A tyrosine on a strand of bacterial secondary thiamine-phosphate synthase lies at the heart of this site, with a helix on one side and a patch of leucines nearby. The binder is a nanobody whose CDR3 pairs with that strand through backbone hydrogen bonds.

Target sequence: MQGTIANCGVACSQGMLHVFIQHTSASLALNEAASPDVRGDLERHLNHLVPEEQPYYQHTLEGPDDMPAHIKAVLIGPGLWLPVQDGALALGTWQGLYLCEHRDQGGPRTLMLTLMGPDA

Starting nanobody: QVQLVESGGGLVQPGGSLRLSCAASGFTFSEWTMTWVRQAPGKGPEWIADINDEGEIHRDDSTKGRFTISRDNAKNTLYLQMTSLKPEDTALYYCTALYAGKFSFGEILFYRGPGTQVTVSS

Structure prediction before any mutation:
């Protein structure tokens, strides 16, 4: 797993972090961290919503999971702004930040992290 | 509880050398990507280098010949070796730690240390 940090706006414990995934077949999301059932249901529903090998897919050369991964990436999105407090993400008790891997064999993913905000 | 604590900063004359350390605790250090960033007065933050869990290094070109990132997983410590220091290197230097899980929904964790001051002046 690979990460890159660019452009931290202030030398402080508070601010905003932008996280951006530099790929077309993976996404970033905030969702439930406490219950693995939620993540399982999300994955099953996304696979139902975006099935493989549909007759209208013309992009087929990179395997059956590739075009569904592109679609899921468009639906979910590549970036999030997150609050930072005391040197960490200030998420709610039940929130987790997730890299959503839509490919079976996606390989390493690159995240661009930008920390910004006023000095507290 | 995750902690990152930088040390090794201080006042040094131009042309000098310093080695910064970032002591990490509260997570499995060897599995995380570690980064050095600096911020000079009146400037935005500047990424210096990162090193991932497989030991791959990426560096900013402006300091590439003078600054070397490394990690010691047995000691849970990240290092930045700085040489040929210039007044322009005066900044707060801090480390960050990033983890991204490899599941279909892999959790991303991020922490930043408070930093150590490096001042280069004659």

All structures and outcomes here are computed predictions, untested by experiment. Numbering runs sequentially along each chain rather than by an antibody scheme. Each candidate is made from, and compared with, the best nanobody so far, called the reference.

What does F105L do in CDR3? Predicted binding is weaker. The binder's F105 sits between target helix residues R39, L42 and E43 and strand residues Y98 and C100. The leucine variant cannot be placed reliably, but a smaller, nonaromatic side chain plausibly fills this pocket less well.

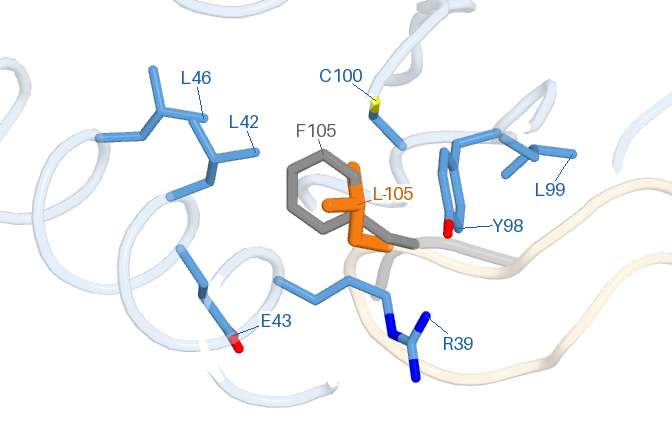
F105L is shown among target R39, L42, E43 and Y98, with the old side chain gray, the new one orange and target residues blue. Each close-up shows one of several predicted models, with close polar atoms joined by dashes; the text counts only contacts that most of the models share.

How does the neighboring edit S104K fare? It is predicted to bind more tightly and becomes the reference. Serine hydrogen-bonds to target E43, whereas lysine forms salt bridges with E43 and D104 and a hydrogen bond to the R103 backbone. The pose shifts, but the backbone bond to target E101 remains. A long, positive side chain appears to suit this acidic corner.

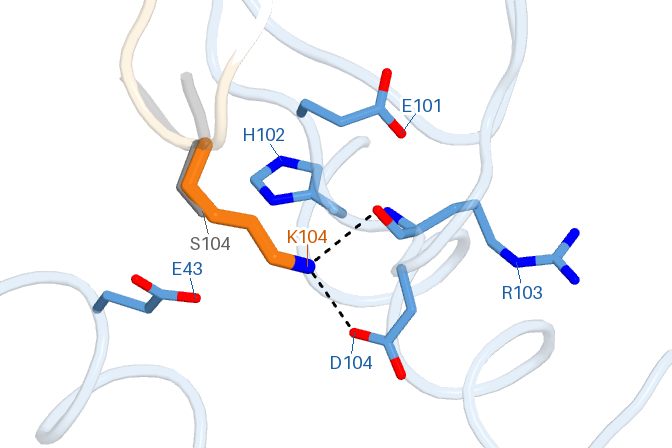
S104K is shown with target E43, E101, R103 and D104.

What follows from E107L, also in CDR3? This candidate ranks lower. Glutamate rests against target Y98, and leucine touches both Y98 and G96. The pose moves, however: binder L98 trades target L113 for G3, and framework P45 picks up target C8. That rearrangement may outweigh the local gain.

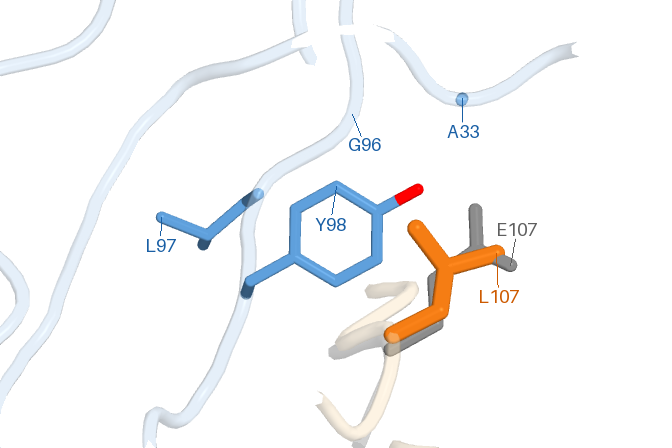
E107L is shown beside target G96, L97 and Y98.

What if CDR3 takes F103W/K104R/I108D together? Predicted binding is much weaker, and no dependable pose emerges. In the reference, F103 only grazes the target, K104 makes its salt bridges, and I108 nestles against target L97, Y98, L99 and L111. Putting aspartate on that hydrophobic patch is a likely cost, though this candidate cannot separate the edits.

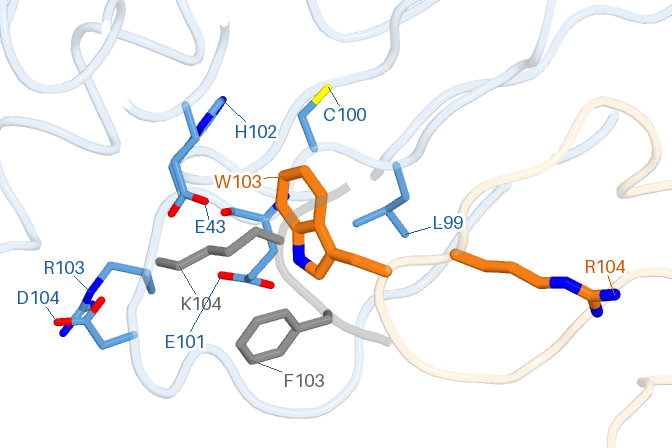
K104R and F103W are laid onto the earlier design's pose, near target E43, L99, E101 and D104.

Does A100V in CDR3 matter? It is expected to enhance affinity and is carried forward. Alanine scarcely reaches target L111, while valine settles against target L99. Its extra methyl groups probably extend the hydrophobic contact along the strand.

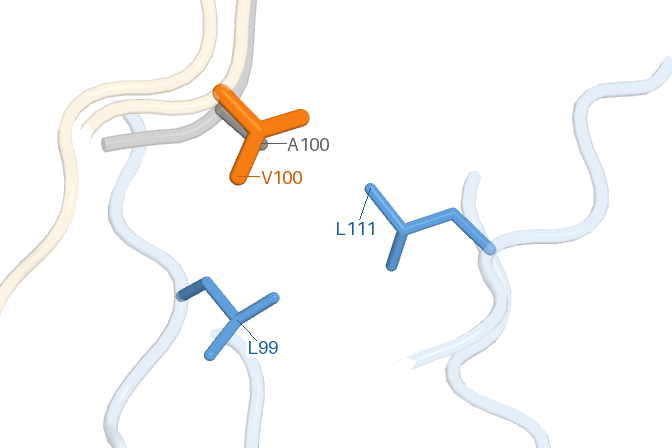
A100V is shown with target L99 and L111.

Where does N52D/G101K/K104S rank? It ranks lower. Binder positions 52 in CDR2 and 101 in CDR3 make no lasting target contact before or after. Serine at 104 hydrogen-bonds to target E43 but gives up lysine's links to D104 and the R103 backbone. That loss fits the earlier S104K result, although the other edits may contribute.

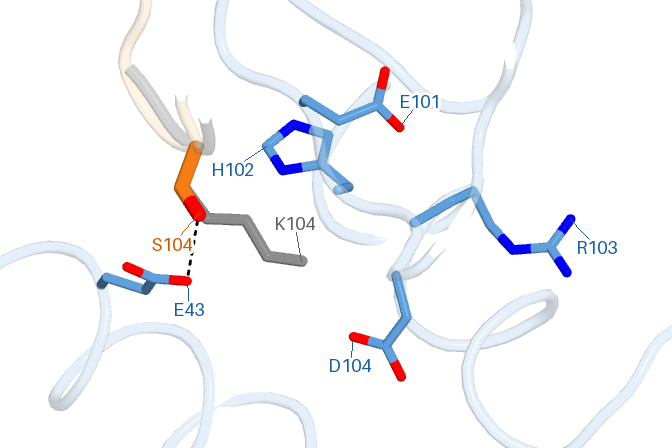
K104S is shown near target E43, R103 and D104.

What happens with G106V in CDR3? The candidate is predicted to bind far more weakly. The glycine backbone hydrogen-bonds to that of target L99, and the valine variant has no trustworthy pose. A branched side chain may crowd this close pairing or disfavor the backbone shape it needs.

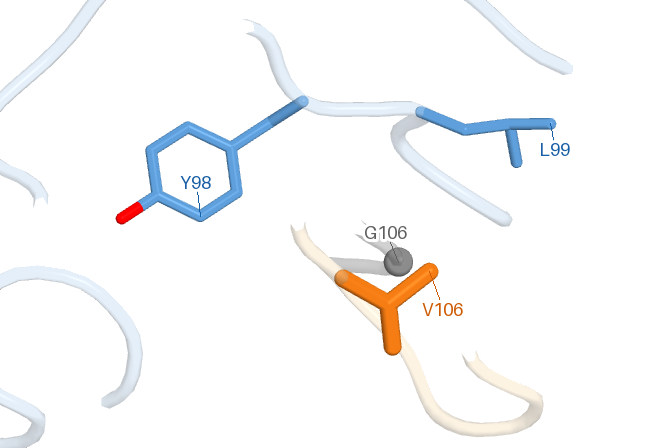
G106V is shown beside target Y98 and L99.

How does F105S compare with the reference? It ranks far lower. Serine removes the ring that spans from the target helix to Y98 and C100. The new arrangement is uncertain, but so small and polar a side chain would presumably leave the pocket largely empty.

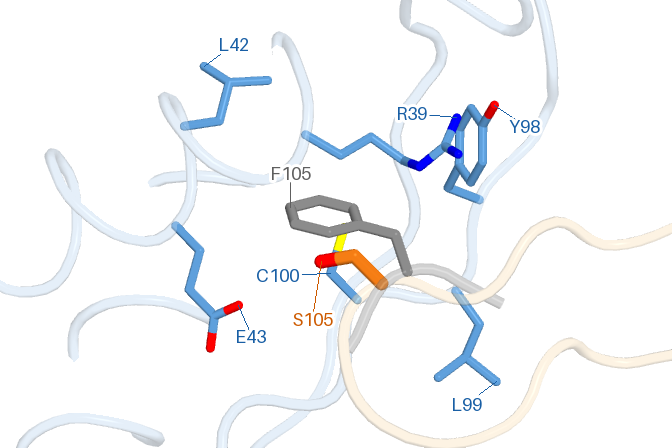
F105S is shown among target R39, L42, E43, Y98 and C100.

What is the effect of K104L? It is expected to reduce affinity. Leucine still leans on target E43 and keeps the backbone bond to E101, but loses the D104 salt bridge and the bond to R103. This suggests that lysine's polar tip supplies something a hydrocarbon cannot.

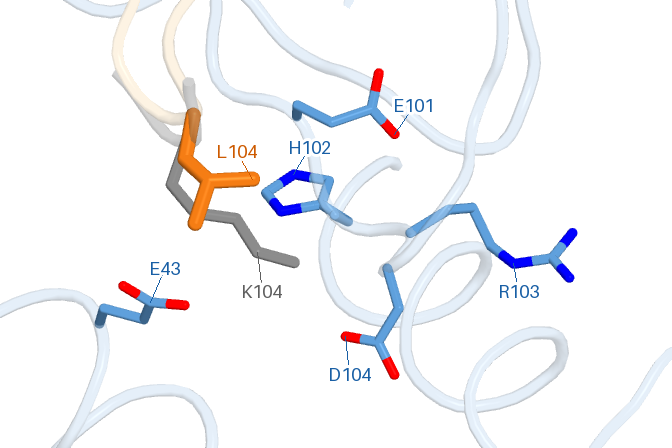
K104L is shown with target E43, E101, R103 and D104.

And F105Y? Predicted binding is about the same, so phenylalanine stays. Tyrosine keeps the contacts with target R39, L42, E43 and C100, though not with Y98. The shared ring seems to do the work, with no evident benefit from the hydroxyl.

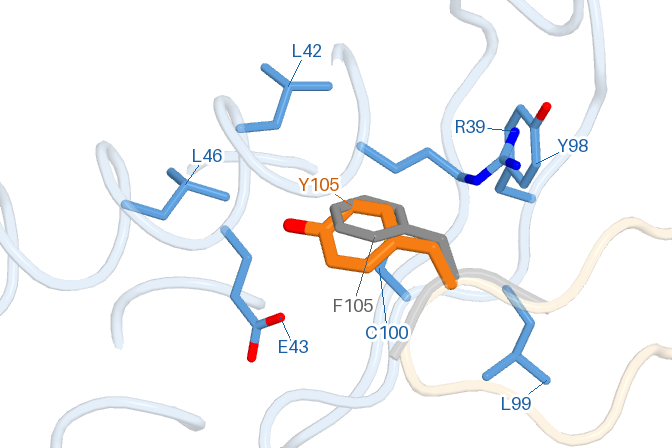
F105Y is shown among target R39, L42, E43, Y98 and C100.

What does G106Y bring? Predicted binding is much weaker, and the complex cannot be modelled with confidence. Both valine and tyrosine now rank far below glycine, which suggests that the backbone pairing with target L99 leaves little tolerance for bulk.

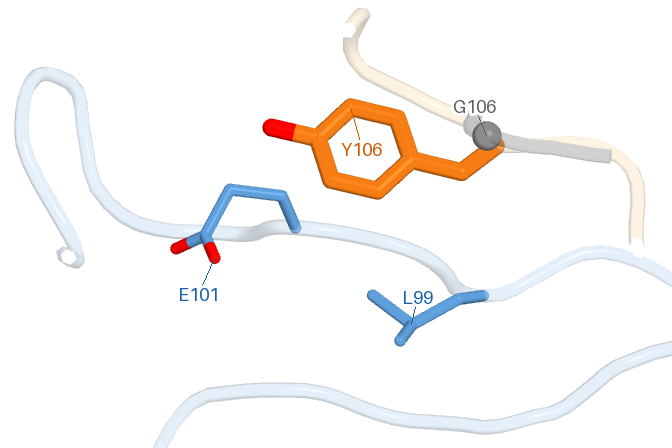
G106Y is shown near target L99 and E101.

How does F103W behave alone? It ranks about level with the reference and is not kept. Either ring only brushes target E101. The earlier drop with F103W/K104R/I108D therefore more likely comes from one or both of the other edits.

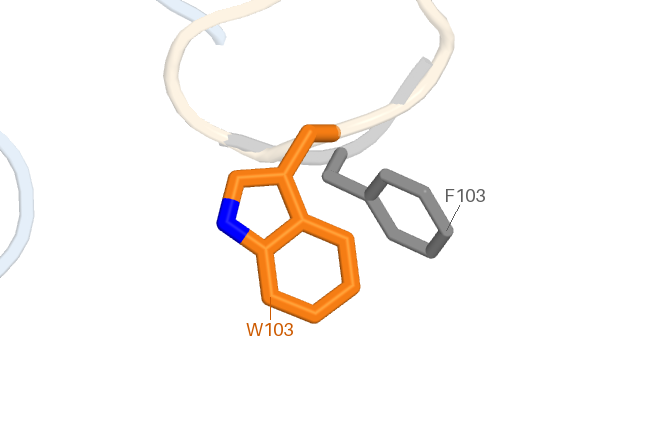
F103W is shown with no target residue close enough to draw.

What comes of E56S/F103G/F105W? This candidate is predicted to bind more tightly and becomes the reference. Binder position 56 in CDR2 has no steady contact either way, and position 103 still just skims target E101. Tryptophan at 105 retains phenylalanine's packing against target R39, L42, Y98 and C100, and its contact with E43 becomes a hydrogen bond. A larger ring bearing an NH donor is a plausible explanation, but no candidate isolates that edit.

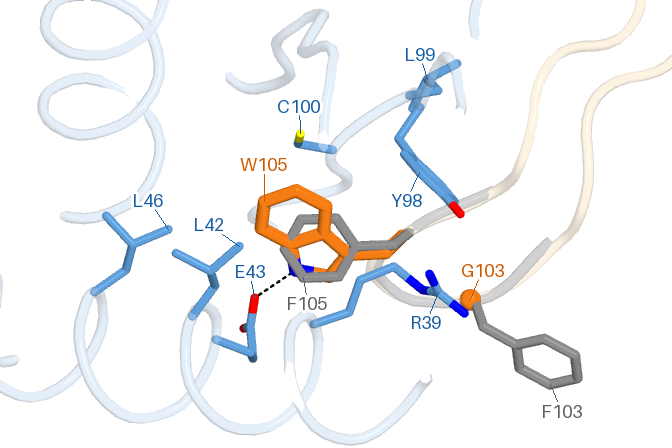
F105W and F103G are shown with target R39, L42, E43, Y98 and C100.

What does W105K do to this reference? It is expected to reduce affinity sharply, and its pose is unresolved. Lysine could in principle pair with target E43, but it lacks tryptophan's broad face and would bring positive charge near target R39. Either could explain the drop.

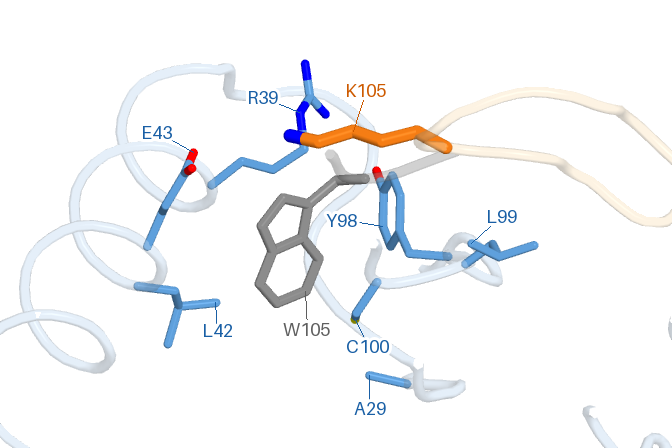
W105K is shown among target R39, L42, E43 and Y98.

Does I108V change the picture? Predicted binding is essentially unchanged, and isoleucine is retained. Valine preserves the backbone bond to target L97 and the packing against L97, Y98 and L99, but no longer reaches L111. That contact appears dispensable when the rest of the patch stays covered.

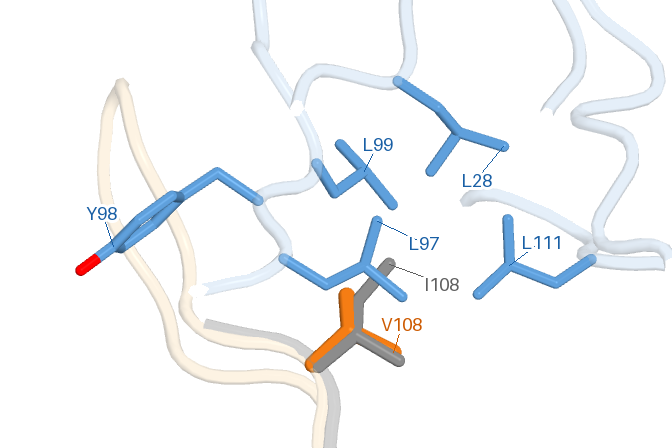
I108V is shown with target L97, Y98, L99 and L111.

How does K104H fare? It ranks about the same, so lysine stays. Histidine gives up the salt bridges and the bond to target R103, but lies against E43 and D104 and hydrogen-bonds to D104 and the E101 backbone. Binder W105 also gains packing against target E43. Lysine and histidine both engage target D104, unlike serine and leucine, so a polar link there may matter more than a full charge.

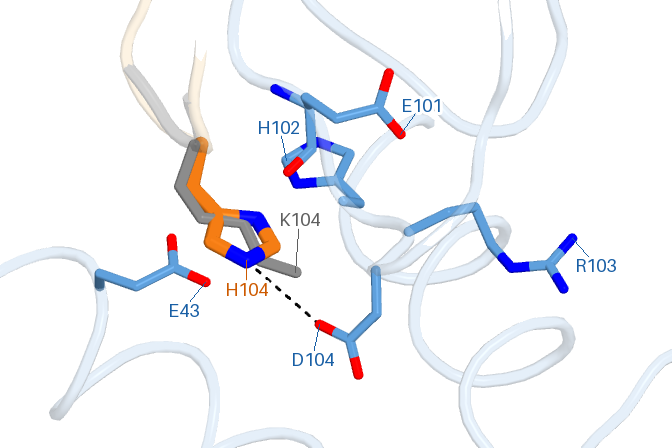
K104H is shown with target E43, E101, R103 and D104.

The best design overall carries E56S/A100V/F103G/S104K/F105W. It ranks far higher than the start, and its interface is predicted with moderate confidence.

Final nanobody: QVQLVESGGGLVQPGGSLRLSCAASGFTFSEWTMTWVRQAPGKGPEWIADINDEGSIHRDDSTKGRFTISRDNAKNTLYLQMTSLKPEDTALYYCTALYVGKGKWGEILFYRGPGTQVTVSS

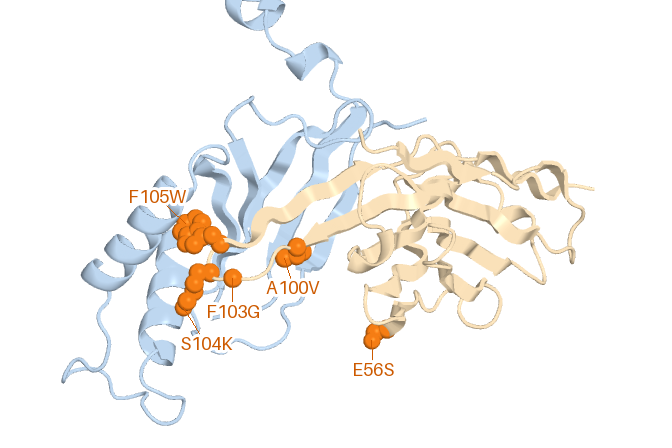
The whole final complex is shown with the target pale blue, the binder pale orange and the side chains that differ from the start as orange spheres.

Against this target, the predictions favor a CDR3 whose backbone at 104, 106 and 108 pairs with target E101, L99 and L97. Binder position 105 calls for an aromatic ring between helix and strand: phenylalanine and tyrosine rank alike, and tryptophan appears in the best combination. Position 104 favors lysine or histidine reaching target D104, and 106 favors glycine. Isoleucine or valine at 108 and valine at 100 cover the strand's leucines. Binder L98, F110 and several framework residues meet further target leucines, though no candidate probes them.

The changes that the predictions disfavor are nonaromatic residues at 105, bulk at 106, serine or leucine at 104, leucine in place of E107 and, less certainly, a negative charge at 108.